# Antibody Fv mutants against a bacterial 4-oxalocrotonate tautomerase domain-containing protein

The target is a bacterial 4-oxalocrotonate tautomerase domain-containing protein.

Target sequence: MPFVTLYLPKGCNNKALEKSMREITAAGADTLENTLTRMVRVTVFESEPERVYEGGRHVKELYPVVLFRIGPGRSPEAKDSFMDQIAQILHENLKCPKENVRGYVLDNEEGHHFCIGGKPKDFTKEVKK

Starting Fv, with each chain numbered sequentially: VH: QVQLQESGPGLVKPSETLSLTCTVSGFSIKGQPFHWVRQAPGKGLEWLGVIWSPGHSYYNTPFTSRLTISVDTSKNQFSLKLSSVTAADTAVYYCARIDADILDHWGQGTLVTVSS VL: EIVLTQSPDFQSVTPKEKVTITCRASQSVGNFLHWYQQKPDQSPKLLIKHASELVSGIPSRFSGSGSGTDFTLTINSLEAEDAATYYCQQSWDIPFTFGQGTKLEIK

The predicted pose of the binder on its target:
Amino acid sequence: MPFVTLYLPKGCNNKALEKSMREITAAGADTLENTLTRMVRVTVFESEPERVYEGGRHVKELYPVVLFRIGPGRSPEAKDSFMDQIAQILHENLKCPKENVRGYVLDNEEGHHFCIGGKPKDFTKEVKK
Amino acid sequence: QVQLQESGPGLVKPSETLSLTCTVSGFSIKGQPFHWVRQAPGKGLEWLGVIWSPGHSYYNTPFTSRLTISVDTSKNQFSLKLSSVTAADTAVYYCARIDADILDHWGQGTLVTVSS
Amino acid sequence: EIVLTQSPDFQSVTPKEKVTITCRASQSVGNFLHWYQQKPDQSPKLLIKHASELVSGIPSRFSGSGSGTDFTLTINSLEAEDAATYYCQQSWDIPFTFGQGTKLEIK
Repeated sequence: MPFVTLYLPKGCNNKALEKSMREITAAGADTLENTLTRMVRVTVFESEPERVYEGGRHVKELYPVVLFRIGPGRSPEAKDSFMDQIAQILHENLKCPKENVRGYVLDNEEGHHFCIGGKPKDFTKEVKK
Repeated sequence: QVQLQESGPGLVKPSETLSLTCTVSGFSIKGQPFHWVRQAPGKGLEWLGVIWSPGHSYYNTPFTSRLTISVDTSKNQFSLKLSSVTAADTAVYYCARIDADILDHWGQGTLVTVSS
Repeated sequence: EIVLTQSPDFQSVTPKEKVTITCRASQSVGNFLHWYQQKPDQSPKLLIKHASELVSGIPSRFSGSGSGTDFTLTINSLEAEDAATYYCQQSWDIPFTFGQGTKLEIK
């Protein structure tokens, strides 16, 4: 199950955020193998704008941080394409340079670390022929 | 504008392999999922399968032993092969693209008749 | 596999009347149910997505409702051009599945 977490400062337009979350959901289903829209979760966490620092200094520009957590079975190419589409979506909707979007892909290769309702899901046995 | 066009032989003999190509224009198929759906004459729609990328496909249960969906990104084409065909495989075959799980772009369809 | 059962299979209808087509899923599909119109010798055309969202360019006489297992397509004042076969389709799980279809004819 793809989990996308966005860290943004407060002050982004609410309609632009809703549009971004919907488009990221669609992008996940359109790029990741064996992925439907219902499987994609997008959560936005907002900070106070003055609590964003880089190099020990306050950052005034919008620098979205994207954390993408996913289980095994997706190709590196699909994950790269998804991250590129997330960056493009945020660029277009939030009006920030695309290069300002920082992204991390956090793969769960051991299926026992992903749980639904407290029960582990093992994706290492997924086989397609 | 995205356009999908099915092509292939209109007549296939029983026990042989049905082979179709879907040519996509106006959009790159690389890293995008594409679907095949068929419709027997006078019958309903039947989903056959999807491909995301080479080696990453899913086939509907009745077809897992006979169906192969493949992609050729250099030609911007994807294809369907259905082996060991019978008269029951006579149908109009559609290729389709999704947007957020919605089959919103369909080819015009191509009739394949299985007959001796 | 999620089975979709439409009702009725066939209906002959007078112009200007209200038409209701139902679709029942064998398990919950949330709002991931879509409606298509298919005219003879044409590919399916999307009418309604996500149970109730009218697709741009589709006449407002078409509407959809329901969630979970029970869904309805409504045509509020039937036009002659609405003679077609209608299909529901779920995108909750792969394999995607379609209802068996409802054929509408105009008297």

All structures and effects on binding described here are computed, and none has been measured.

## Heavy Pro33Ala

Heavy Pro33Ala, in CDR-H1, scores about level with the starting design. Proline rests against target Asp30, whereas alanine forms a backbone-to-backbone hydrogen bond with it, which proline's lack of an amide hydrogen may have prevented. Nearby, heavy Trp52 gains packing with target Leu32, and heavy Pro54 with target Glu77. These changes bring no net benefit, so the starting design remains the current lead.

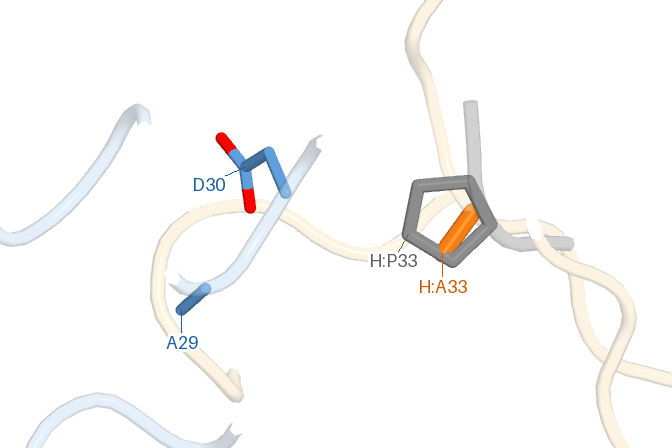
Heavy Pro33Ala, with the old side chain in gray, the new one in orange, and target Ala29 and Asp30 in blue. Only one of the repeated predictions is pictured each time, with dashes for its possible hydrogen bonds; only those that persist from model to model count as bonds in the text.

## Light Trp92Glu

Light Trp92Glu, in CDR-L3, is computed to be unfavorable. Tryptophan lies against target Arg38 and hydrogen-bonds to it through the binder's backbone. With glutamate, the complex cannot be modelled reliably. An acid might seem a natural partner for arginine, but the result suggests that a broad aromatic surface is worth more here, especially as light Asp93 already supplies a salt bridge. Tryptophan stays.

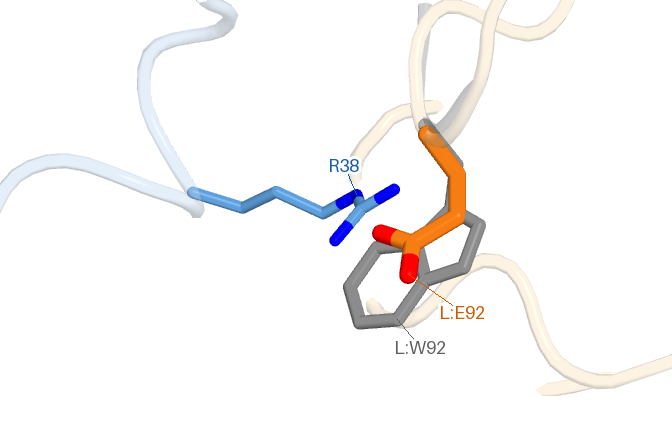
Light Trp92Glu beside target Arg38.

## Heavy Ile98Ala

Predicted affinity is much higher with heavy Ile98Ala, in CDR-H3, and this mutant becomes the current lead. Both isoleucine and alanine only graze target Asp30, so their direct contacts do not explain the gain. Elsewhere, heavy Trp52 picks up packing with target Leu32, but it also does so in heavy Pro33Ala without benefit. One possibility is that the smaller side chain relieves crowding and lets the loop settle better.

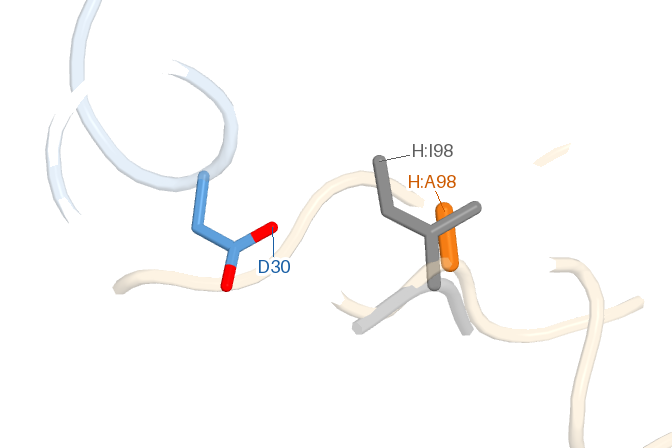
Heavy Ile98Ala near target Asp30.

## Heavy Trp52Thr and heavy Asp101Tyr

The mutant combining heavy Trp52Thr in CDR-H2 with heavy Asp101Tyr in CDR-H3 scores far below the current lead. In the lead, heavy Trp52 hydrogen-bonds to the backbone of target Ala29 and Leu32 and lies along Leu32, Glu33 and Asn34. Heavy Asp101 sits against target Leu36 and Thr37, hydrogen-bonding to the threonine's backbone and side chain.

The mutant's placement on the target is uncertain. Threonine probably lacks the reach of the indole, and tyrosine may be too large for the aspartate's site, but their effects cannot be separated. Neither replacement is kept.

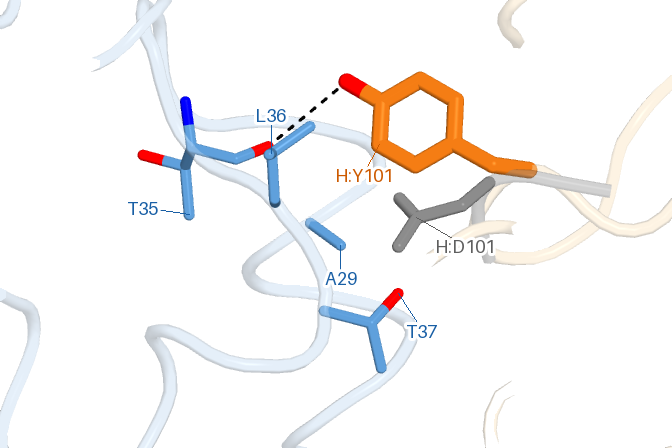
Heavy Asp101Tyr with target Ala29, Thr35, Leu36 and Thr37.

## Heavy Ala100Tyr

Heavy Ala100Tyr, in CDR-H3, is computed to be strongly unfavorable and is dropped. Alanine fits against target Ala26, in a helix, while its backbone hydrogen-bonds to target Asp30. No dependable binding geometry emerges for tyrosine. The loop probably approaches the helix so closely that a methyl group fits where a phenol ring cannot.

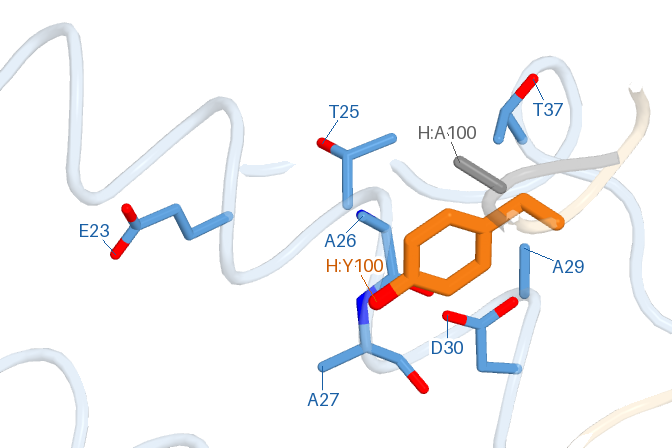
Heavy Ala100Tyr laid onto the earlier design's pose, among target residues including Ala26, Ala29 and Asp30.

## Heavy Pro33Ala

Made in the design carrying heavy Ala98, heavy Pro33Ala scores below the current lead. As before, packing against target Asp30 gives way to a hydrogen bond between backbones, but this time nothing is gained elsewhere. The lead already has heavy Trp52 against target Leu32, so the replacement may have less to offset the loss of proline's packing and rigidity. Proline is retained.

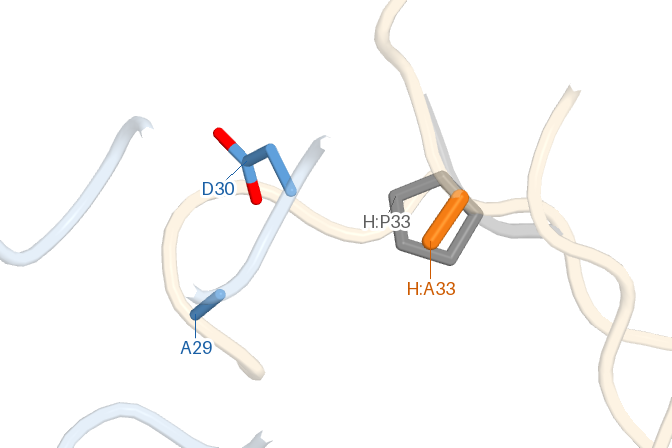
Heavy Pro33Ala next to target Ala29 and Asp30.

## Heavy Ser57Trp and light Trp92Thr

With heavy Ser57Trp in CDR-H2 and light Trp92Thr in CDR-L3, predicted affinity is much lower. The serine only brushes target Lys128 and Lys129, while light Trp92 engages target Arg38. The modelled mutant is too uncertain for new contacts to be assigned. Losing the aromatic surface at light 92 would agree with the glutamate result, although added bulk at heavy 57 could also contribute. Both replacements are discarded.

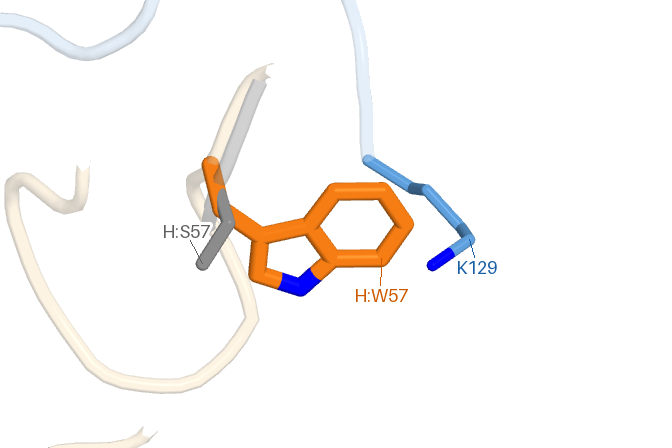
Heavy Ser57Trp laid onto the earlier design's pose, near target Lys129.

## Heavy Asp99His

Heavy Asp99His, in CDR-H3, scores above the current lead and is carried forward with heavy Ala98. The aspartate places a negative charge close to target Asp30, whereas histidine hydrogen-bonds to that residue. The gain plausibly comes from exchanging repulsion between carboxylates for a compatible polar contact.

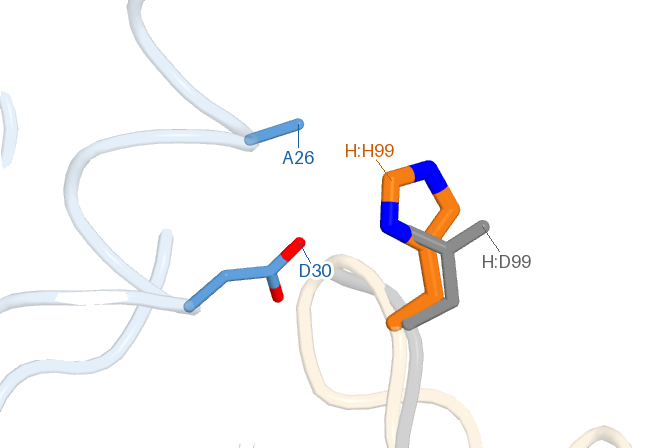
Heavy Asp99His with target Ala26 and Asp30.

## Light Ile94Phe

Light Ile94Phe, in CDR-L3, is computed to be favorable and joins the current lead. Isoleucine contacts target Leu36, and phenylalanine keeps that contact while also reaching target Asn34. The larger, flat side chain appears to cover more of this target loop while remaining a good hydrophobic partner for the leucine.

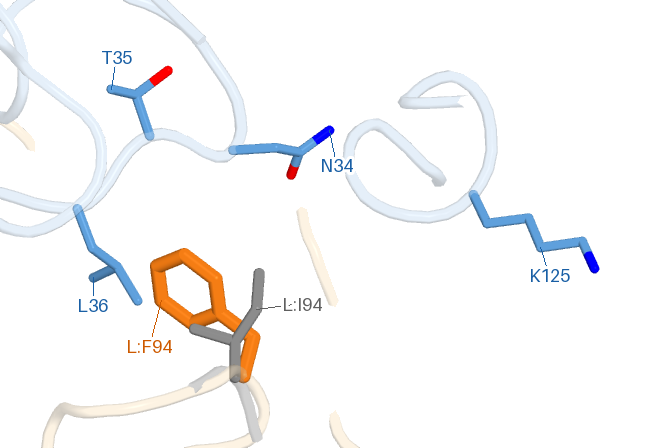
Light Ile94Phe with target Asn34, Thr35, Leu36 and Lys125.

## Heavy Pro54Ser and heavy His56Gly

Predicted affinity is higher when heavy Pro54Ser and heavy His56Gly are made together in CDR-H2, and the current lead takes on both. Serine preserves the proline's packing with target Ala78 and adds a hydrogen bond to target Glu33. Glycine gives up nearly all of the histidine's contact with that glutamate. The new hydrogen bond may outweigh the lost packing, or glycine may ease the loop's turn, but neither replacement is tested alone.

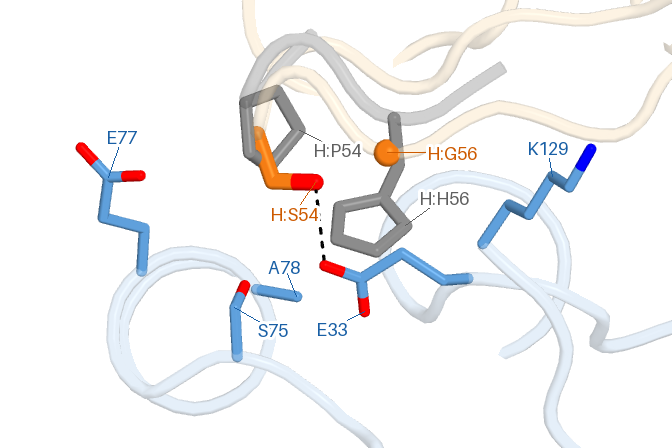
Heavy Pro54Ser and His56Gly among target residues including Glu33, Glu77 and Ala78.

## Light Phe32Pro

Light Phe32Pro, in CDR-L1, leaves predicted affinity essentially unchanged. Phenylalanine leans on target Arg38, while proline makes no consistent contact with the target. This ring therefore seems dispensable, perhaps because light Trp92 and Asp93 engage the arginine well enough. The current lead keeps phenylalanine.

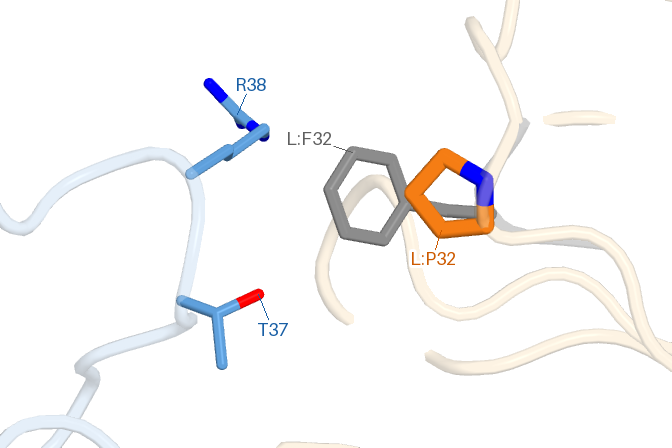
Light Phe32Pro with target Thr37 and Arg38.

## Heavy Asp101Asn

Heavy Asp101Asn, in CDR-H3, is computed to be about neutral and is not adopted. Asparagine keeps the packing with target Leu36 and the hydrogen bond to the backbone of target Thr37. It loses the aspartate's other contacts with that threonine but bonds to the backbone of target Thr35. Compact shape and hydrogen bonding seem to matter more here than charge.

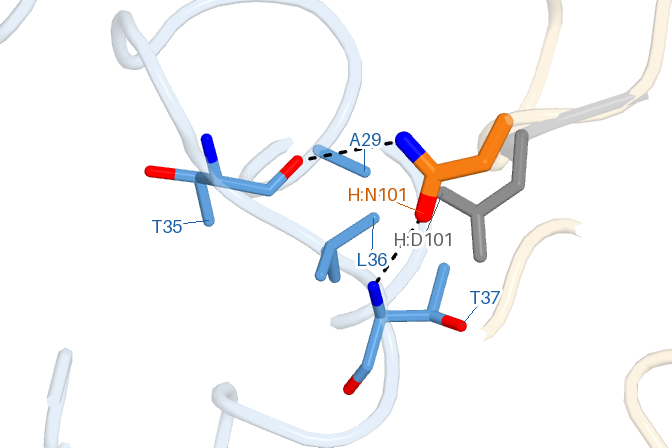
Heavy Asp101Asn with target Ala29, Thr35, Leu36 and Thr37.

## Light Phe32Asp

The light Phe32Asp mutant scores on a par with the current lead, which stays as it is. Aspartate makes only glancing contact with target Arg38, and no salt bridge takes the place of the ring's packing. Together with the proline result, this suggests that the CDR-L1 position tolerates quite different side chains.

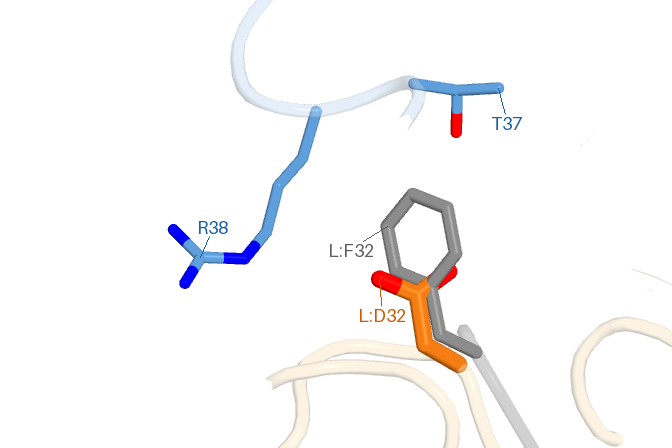
Light Phe32Asp near target Thr37 and Arg38.

## Light Ser91Val

Predicted affinity hardly moves with light Ser91Val, in CDR-L3. Serine and valine both sit at the edge of contact with target Leu36, so the extra hydrophobic surface apparently goes unused. Serine is retained.

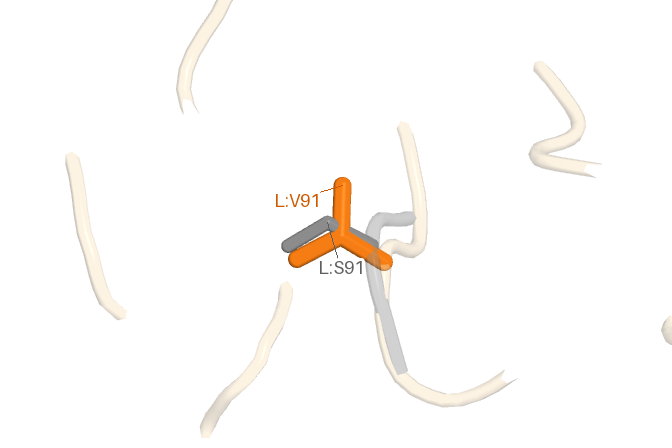
Light Ser91Val, with no target residue close enough to be drawn.

## Heavy Gln32Lys

Heavy Gln32Lys, in CDR-H1, scores about the same as the current lead and is not carried forward. Glutamine scarcely reaches target Asp30, whereas lysine lies against it and forms a salt bridge. The contacts do not explain the lack of gain, though the cost of desolvating and ordering a lysine may cancel the attraction.

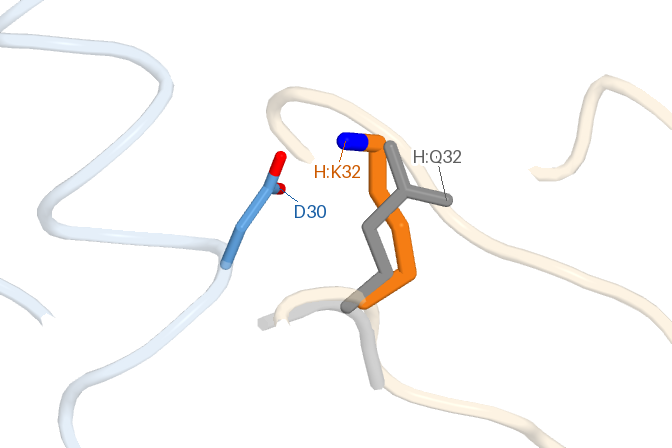
Heavy Gln32Lys beside target Asp30.

## The final design and what the predictions favor

The best design carries heavy Pro54Ser, His56Gly, Ile98Ala and Asp99His, together with light Ile94Phe. Its predicted affinity is far higher than that of the starting Fv, and its interface is modelled with confidence.

Final Fv: VH: QVQLQESGPGLVKPSETLSLTCTVSGFSIKGQPFHWVRQAPGKGLEWLGVIWSSGGSYYNTPFTSRLTISVDTSKNQFSLKLSSVTAADTAVYYCARAHADILDHWGQGTLVTVSS VL: EIVLTQSPDFQSVTPKEKVTITCRASQSVGNFLHWYQQKPDQSPKLLIKHASELVSGIPSRFSGSGSGTDFTLTINSLEAEDAATYYCQQSWDFPFTFGQGTKLEIK

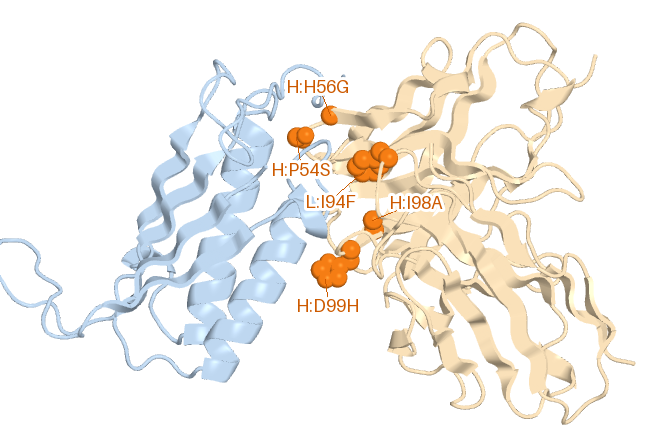
The whole final complex, with the target in pale blue, the binder in pale orange and side chains that differ from the start as orange spheres.

The predictions favor a binder that closely follows the target from Ala26 to Arg38. Around target Ala26 and Asp30, they prefer small side chains at heavy 98 and 100, proline at heavy 33, and a hydrogen-bonding partner such as histidine at heavy 99.

Along the following target loop, heavy Trp52 supplies broad packing and hydrogen bonds to the backbone, while the pairing of heavy Ser54 and Gly56 suits the region near target Glu33. Light Phe94 and Phe96 provide aromatic cover for target Leu36, and a compact polar residue at heavy 101, aspartate or asparagine, meets the backbone of target Thr37. Target Arg38 is served by the ring of light Trp92 and the charge of light Asp93. Farther out, the backbone of heavy Gly31 bonds to target Gln85. The roles of heavy Gly31 and light Asp93 and Phe96 rest on modelled contacts alone.

The predictions argue against bulk at heavy 98 or 100 and against an acid at heavy 99 or light 92. They also disfavor heavy Trp52Thr with heavy Asp101Tyr, and heavy Ser57Trp with light Trp92Thr, each judged only as a pair. Adding a complementary charge at heavy 32 or light 32 brings no computed advantage.